# Mutating a minibinder against a hydrogenase maturation protease

The target was a hydrogenase maturation protease from an unclassified Thermanaerothrix. The site combined helices and loops, with a hydrophobic patch beside an acidic stretch. All structures and binding effects described here were predicted by a model, and none was measured in an experiment.

Target sequence: MSESYACSDLPLPSPDTWGKEVFSSSPHLLILGIGNPDRQDDGLAWHLVNRLATDWGYSKGLNFGETLPVNERLTLRTELQLTPEMAEDLAAYTHVCFIDAHTGALPNEICWQTLQAGFQPSPLSHHLTPQSCLALAEALFGHAPSGILLSVRGYEFGFSRQLSPRTQALLDTAVHLLLQWLSPLTHHR

Starting binder: MEELEELLEELEDLAKKNGLDFAEALIEFVEELMEEADDEEYEELKKILRSILKLYRKRRRRRR

This is the structural model for those sequences.
Amino acid sequence: MSESYACSDLPLPSPDTWGKEVFSSSPHLLILGIGNPDRQDDGLAWHLVNRLATDWGYSKGLNFGETLPVNERLTLRTELQLTPEMAEDLAAYTHVCFIDAHTGALPNEICWQTLQAGFQPSPLSHHLTPQSCLALAEALFGHAPSGILLSVRGYEFGFSRQLSPRTQALLDTAVHLLLQWLSPLTHHR
Amino acid sequence: MEELEELLEELEDLAKKNGLDFAEALIEFVEELMEEADDEEYEELKKILRSILKLYRKRRRRRR
């Protein structure tokens, strides 16, 4: 089994040790899934976030724009795409983990990346990147959460709400990794 | 406020003329402010831009 994560090694630092002194607040992590569940593998982040919610016993699915506060340190949200007005929303968190699909531009099927807030040169796409949204949060609202990006490879992008078999398997793996990674934020001690 | 709606429309029109969506145009405007405005100008313009974003969010919810 090849577990090549060319972007970064897993697991990332435990969320319960995220206490940057610069922020002075208790850590609050937003898990933000981005993508269109009506376009097959582009919906993988929506499925992933709702799978976490279900595994934690929450029976209602998330609508776009809704937040599910799992506890005071962890919130879940799904969106079709990032928008510039979300910069204010992001500024309320200390950390954000964006989740999206990639189409093979990254070397591995599951990739973790640390994000730097910064205005990106135009990439020929007309949608807002996570880095640019973080840069807007810093510039306009004085604070950007520490950001990471979890990208999972999609293979089929037709009009369907069902993931391709390969992306479904990748989703299952990603859910497992996230549940282990997030367990310090969800366990009762 | 009527002035904020006019400014939002001007930003949207400028974006359209340059082949940009609103987010791209906003980013370029913010980058220019960060480079050129003095501290007092920058703080005042931030308040205006925050208000424009709130208006933009409301317009999107009403469906365009």
């Amino acid at each position: 089994m090849s577990e090549s994560y060319a972007c970064s090694d897993l697991p990332l630092p435990s969320p319960d040790t995220w206490g940057k002194e610069v922020f002075s607040s208790s850590p609050h992590l937003l898990i933000l899934g981005i993508g269109n569940p009506d376009r097959q593998d582009d919906g993988l982040a929506w499925h992933l976030v709702n799978r976490l919610a279900t595994d934690w016993g929450y029976s209602k699915g998330l609508n776009f724009g809704e937040t599910l506060p799992v506890n005071e340190r962890l919130t879940l949200r799904t969106e079709l795409q990032l928008t510039p007005e979300m910069a204010e929303d992001l500024a309320a968190y200390t950390h954000v983990c964006f989740i999206d699909a990639h189409t093979g531009a990254l070397p591995n099927e599951i990739c973790w990346q640390t994000l730097q807030a910064g205005f990106q040169p135009s990439p020929l796409s007309h949608h807002l990147t996570p880095q640019s949204c973080l840069a807007l949060a810093e510039a306009l609202f004085g604070h950007a959460p520490s950001g990471i990006l979890l990208s999972v490879r999609g293979y089929e992008f037709g009009f369907s709400r069902q993931l391709s078999p390969r992306t479904q398997a990748l989703l299952d793996t990603a859910v497992h990794l996230l549940l282990q990674w997030l367990s310090p934020l969800t366990h009762h001690r | 406020m009527e002035e904020l709606e006019e400014l939002l429309e001007e930003l949207e029109d400028l974006a359209k003329k340059n082949g940009l969506d609103f987010a791209e145009a906003l980013i370029e405007f913010v980058e220019e402010l960060m480079e050129e405005a003095d501290d007092e100008e920058y703080e005042e313009l931030k308040k205006i831009l925050r208000s424009i974003l709130k208006l933009y969010r409301k317009r999107r919810r009403r469906r365009r």

The binder had 64 residues, so every higher residue number below belongs to the target. Its second and third helices covered target Pro84, Phe119, Leu136, Leu140 and Phe141, while arginines reached Glu85 and Asp89. Each variant was made from, and compared with, the best design so far, called the template.

## Tyr42Met and Lys46Val

Per the model, this pair probably lowered affinity. In the binder's third helix, Tyr42 had hydrogen-bonded to the backbone of target Ala139, and Lys46 had rested against Leu140. Neither replacement kept a steady contact, and the binder adopted a different pose. Either mutation could have been responsible.

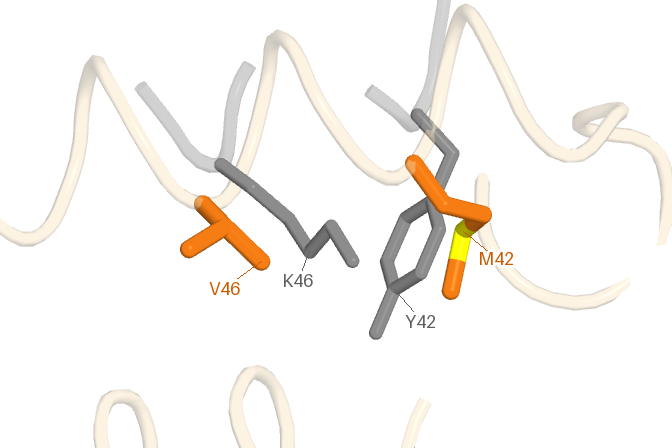
Tyr42Met and Lys46Val, with the old binder laid onto the new pose; close-ups show old side chains in gray, new ones in orange and target residues in blue, though none is near enough here. The close-ups each come from a single predicted structure, whose polar contacts are dashed; the text goes by what most predictions agree on, which may be fewer bonds.

## Arg50Gln

The Arg50Gln variant was predicted to bind more tightly and became the template. Like arginine, glutamine at this third-helix position hydrogen-bonded to the backbone of target Leu140 and lay against Phe141. Those contacts evidently needed no positive charge, but they did not explain the gain.

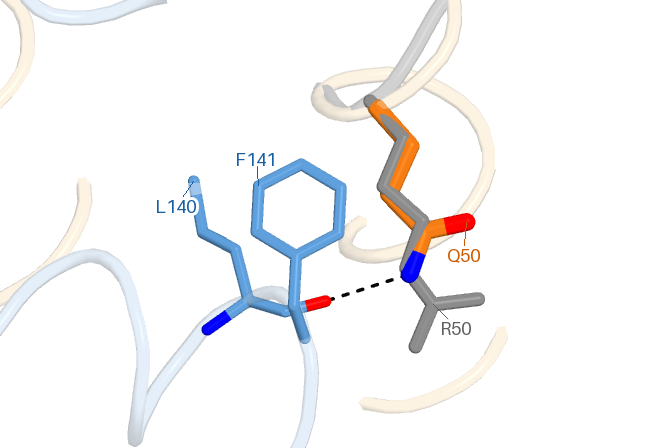
Arg50Gln with target Leu140 and Phe141.

## Ile27Leu

Computed affinity fell sharply after Ile27Leu. In the second helix, leucine kept isoleucine's contacts with target Phe119 and Leu136 and added Ser132. Binder Arg57 also no longer sat near the like-charged target Arg77. Neither change looked harmful, so perhaps leucine's different branching fitted the surface less well.

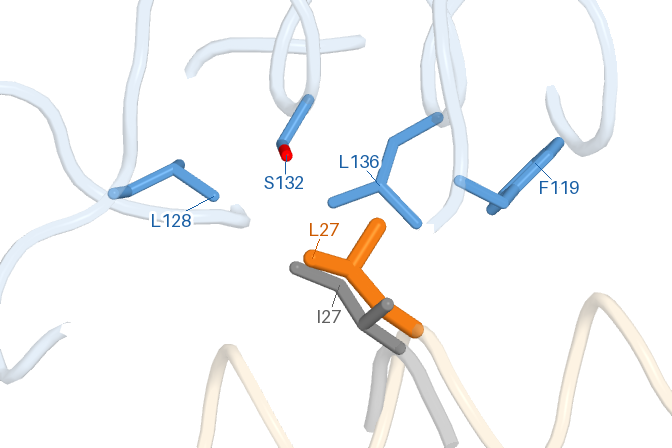
Ile27Leu with target Phe119, Leu128, Ser132 and Leu136.

## Ala23Pro and Glu24Leu

Basically, these mutations pushed predicted binding far downward. In the template's second helix, Ala23 had nestled against target Pro84 and Leu128, while Glu24 only grazed Ser125 and His126. The variant could not be placed reliably. Proline may have distorted the helix's start, but its effect was not isolated.

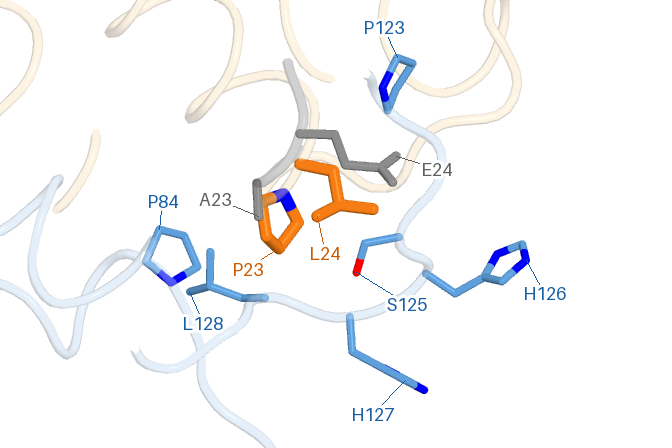
Ala23Pro and Glu24Leu with target residues including Pro84, Ser125, His126 and Leu128.

## Lys54Arg and Arg63Val

According to the model, this pair probably boosted affinity, and both mutations joined Arg50Gln in the template. Arg54, in the third helix, kept lysine's salt bridge to target Glu88. Position 63, in the binder's tail, had no steady contact before or after.

Arginine's broad charged group may have suited Glu88 better, though neither mutation could be credited alone. The close approach of binder Arg57 to target Arg77 disappeared too, but that had also happened with the unsuccessful Ile27Leu.

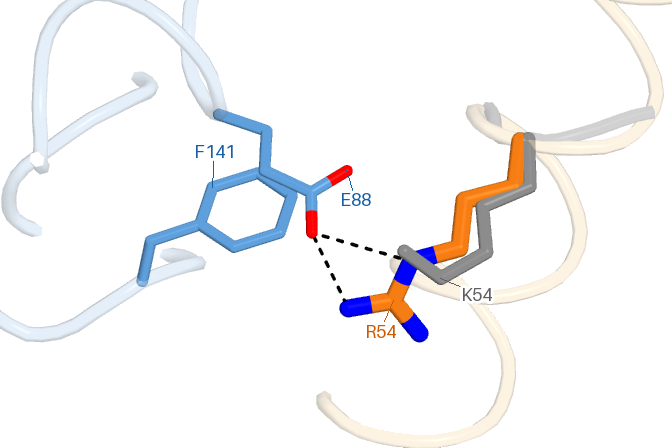
Lys54Arg with target Glu88 and Phe141.

## Tyr42Val

The Tyr42Val variant was predicted to bind far less tightly than the template. Valine, short and without a hydroxyl, lost the hydrogen bond to target Ala139. Binder Lys46 bonded to that backbone instead but gave up its packing against Leu140, apparently a poor trade.

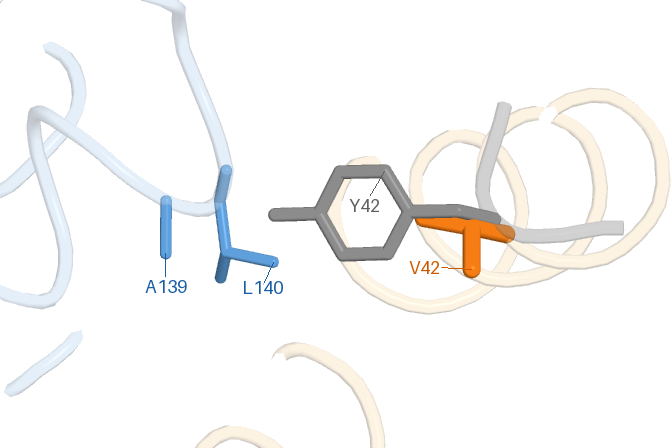
Tyr42Val with target Ala139 and Leu140.

## Ile27Ala

Modelled affinity dropped steeply following Ile27Ala. Alanine still touched target Phe119 but lost Leu136, as did its binder neighbor Leu26. New contacts from binder Ala23, Val30 and Met34 did not compensate, suggesting that this hydrophobic patch needed isoleucine's bulk.

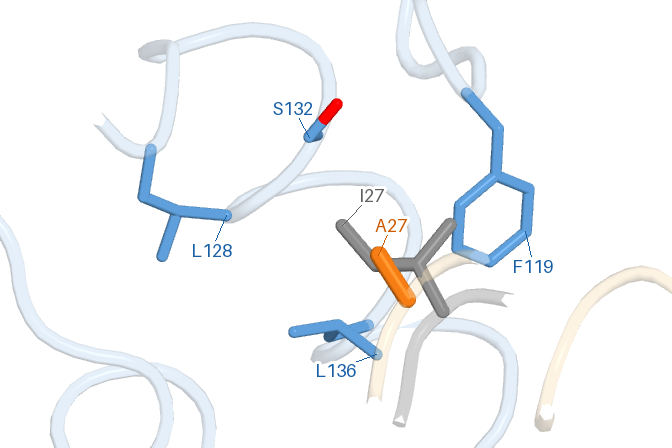
Ile27Ala with target Phe119, Leu128, Ser132 and Leu136.

## Asp21Pro

Put simply, Asp21Pro moved predicted binding downward. In the loop before the second helix, aspartate had only brushed target His126, whereas proline packed against it. That added contact did not explain the loss. Aspartate often stabilizes the start of a helix, a role proline may have failed to fill.

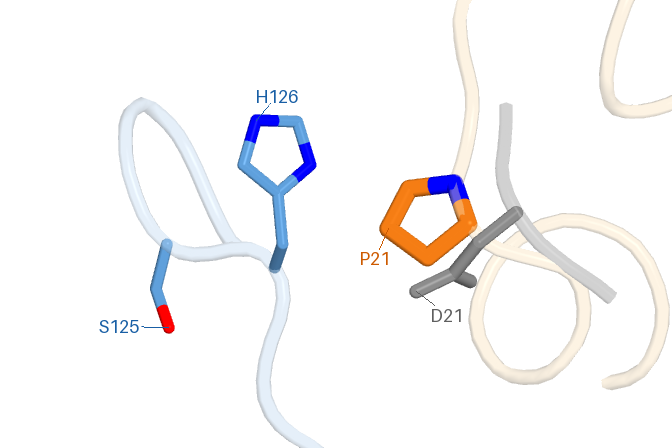
Asp21Pro with target Ser125 and His126.

## Ile27Leu

Per the model, Ile27Leu probably lowered affinity on the updated template too. Leucine added target Leu128 and Ser132 to Phe119 and Leu136, while binder Val30 gained Leu136 and Met34 gained Phe119. Touching more of the target did not amount to a better design.

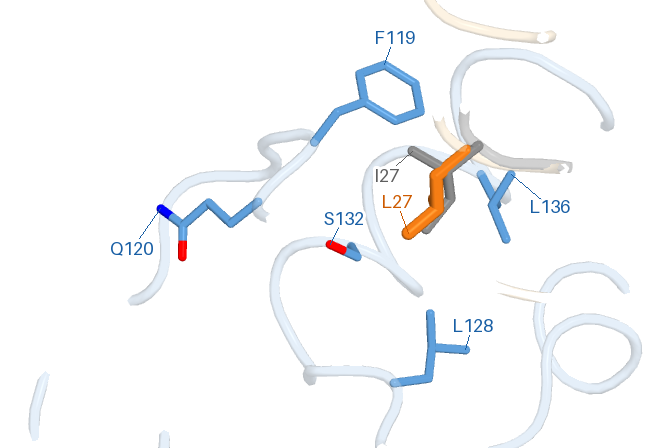
Ile27Leu with target Phe119, Gln120, Leu128, Ser132 and Leu136.

## Leu53Ile

The Leu53Ile variant was computed to bind much more weakly. From the third helix, leucine had spanned target Pro84, Glu85 and Phe141. Isoleucine lost Pro84, although the binder's second helix picked up contacts. Branching closer to the backbone may have kept it from filling the same space.

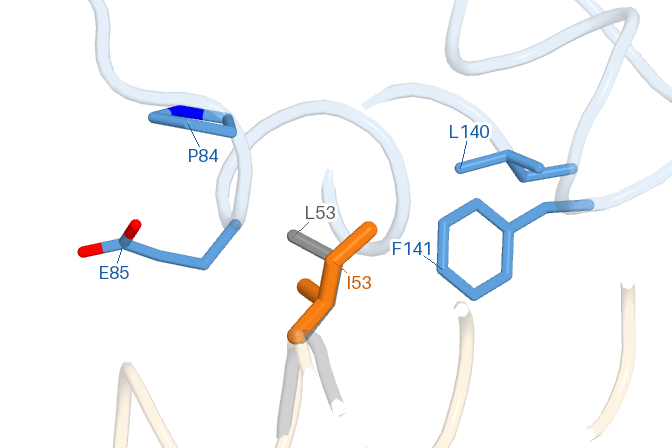
Leu53Ile with target Pro84, Glu85, Leu140 and Phe141.

## Ala23Val and Arg61His

Expected affinity decreased greatly with this pair, and the model found no dependable binding arrangement. Ala23 had sat against target Pro84, while Arg61, in the binder's tail, had no steady contact. Crowding by the larger valine seemed the likelier cause, though it was not tested alone.

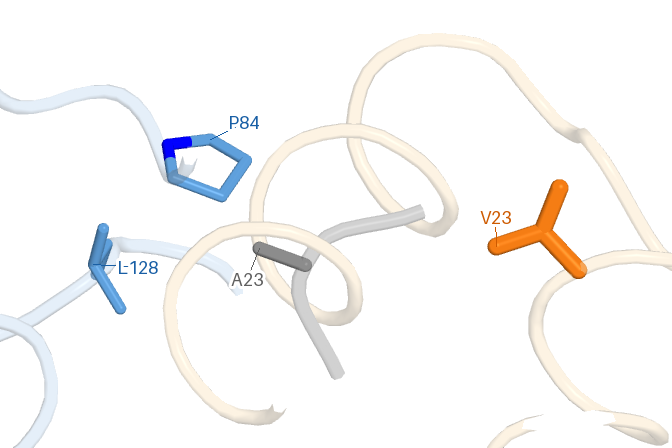
Ala23Val, laid onto the earlier design's pose, with target Pro84 and Leu128.

## Ile27Leu and Ser51Lys

In short, this combination sent predicted binding down. Leucine again added target Leu128 and Ser132 to its contacts, and binder Ala23 also reached Leu128. Position 51, in the third helix, made no lasting contact as serine or lysine. The result was consistent with the earlier Ile27Leu variants.

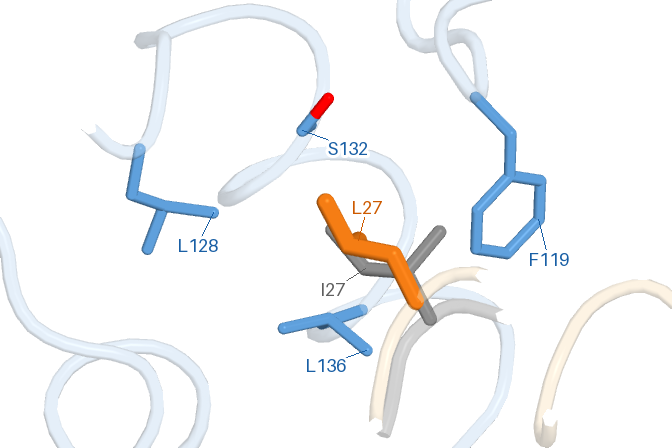
Ile27Leu with target Phe119, Leu128, Ser132 and Leu136.

## Leu26Ala

By the model's account, Leu26Ala probably cut affinity severely. Leucine had packed from the second helix against target Leu136, and without it the binder's placement became uncertain. Trimming it likely removed hydrophobic support for the interface, the binder's own fold, or both.

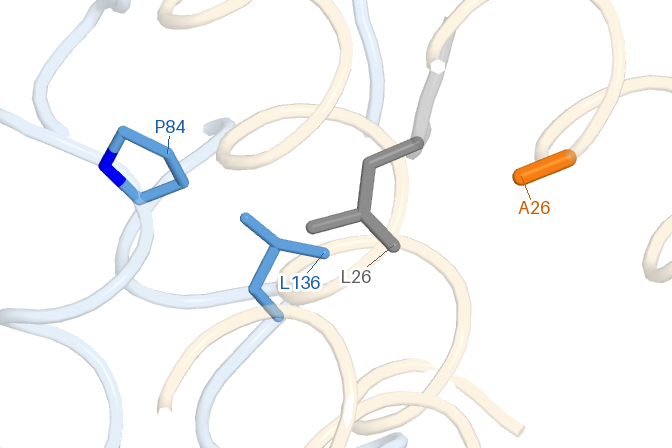
Leu26Ala, laid onto the earlier design's pose, with target Pro84 and Leu136.

## Leu14Ile and Ala23Pro

This variant was predicted to hold the target far less tightly. Position 14, in the first helix, had no steady target contact either way, and Pro23 kept alanine's contact with target Pro84. The contacts offered no explanation, but every variant replacing Ala23 fared badly, hinting that alanine suited this spot.

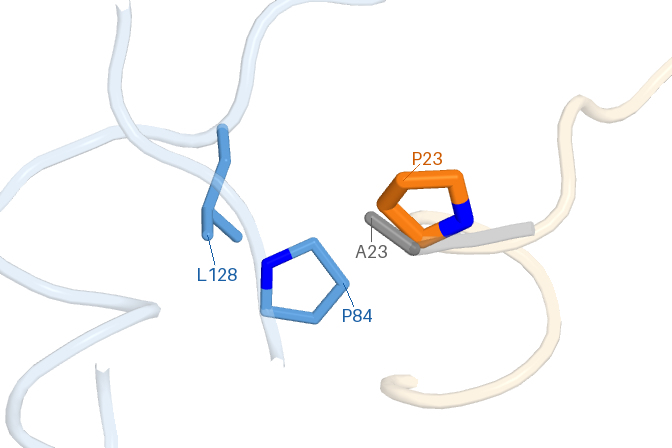
Ala23Pro with target Pro84 and Leu128.

## Arg60Gln

Predicted affinity was roughly maintained after Arg60Gln, and the template kept its arginine. A salt bridge from the end of the third helix to target Glu85 gave way to a glancing touch. The bridge seemed dispensable, perhaps because binder Leu53, Tyr56 and Arg57 also engaged Glu85.

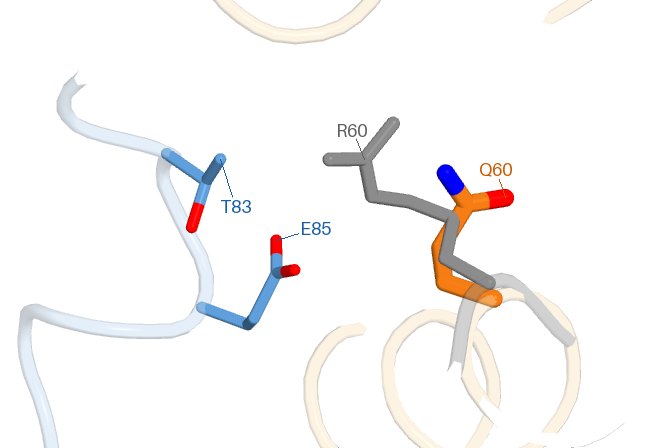
Arg60Gln with target Thr83 and Glu85.

## Lys46Phe

Basically, Lys46Phe drove modelled binding sharply downward. Phenylalanine lay against target Leu140 as lysine had, but binder Tyr42 lost its hydrogen bond to Ala139. The bulky ring may have displaced the tyrosine, one helical turn away.

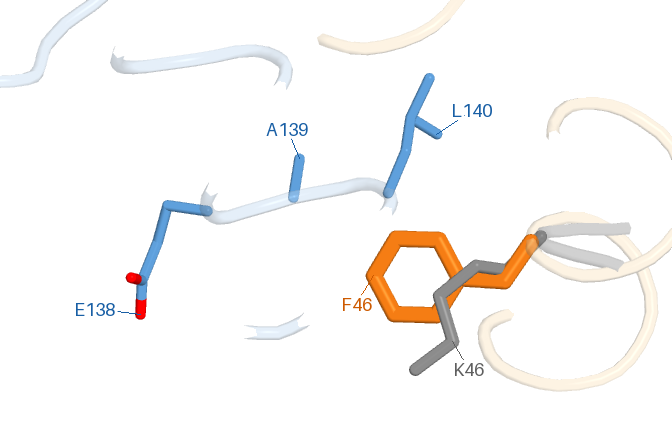
Lys46Phe with target Glu138, Ala139 and Leu140.

## The final design and the target's preferences

The best design carried Arg50Gln, Lys54Arg and Arg63Val, and was predicted to bind far better than the starting binder.

Final sequence: MEELEELLEELEDLAKKNGLDFAEALIEFVEELMEEADDEEYEELKKILQSILRLYRKRRRRVR

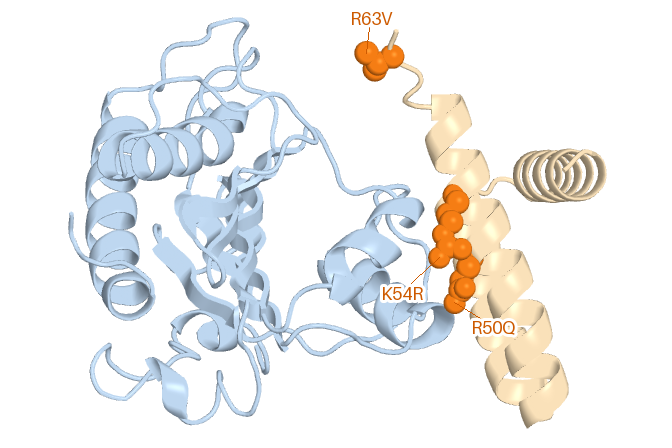
The final complex, with the target pale blue, the binder pale orange and side chains that differ from the start as orange spheres.

On the hydrophobic patch, the predictions favored specific binder shapes: Ile27 against target Phe119 and Leu136, Leu26 against Leu136, and Leu53 across Pro84 and Phe141. A small Ala23 beside Pro84 also appeared preferable, although it was never mutated alone.

Among polar contacts, they favored binder Tyr42 and Gln50 bonding to the backbone of target Ala139 and Leu140, with flexible Lys46 between them. Binder Arg54 and Arg57 paired with acidic target Glu88 and Asp89, though Arg57 went untested, while position 60 tolerated neutral glutamine.

The predictions argued against shrinking binder Leu26 or Ile27, exchanging leucine and isoleucine at 27 or 53, placing proline at 21 or probably 23, and making any change that cost Tyr42 its hydrogen bond.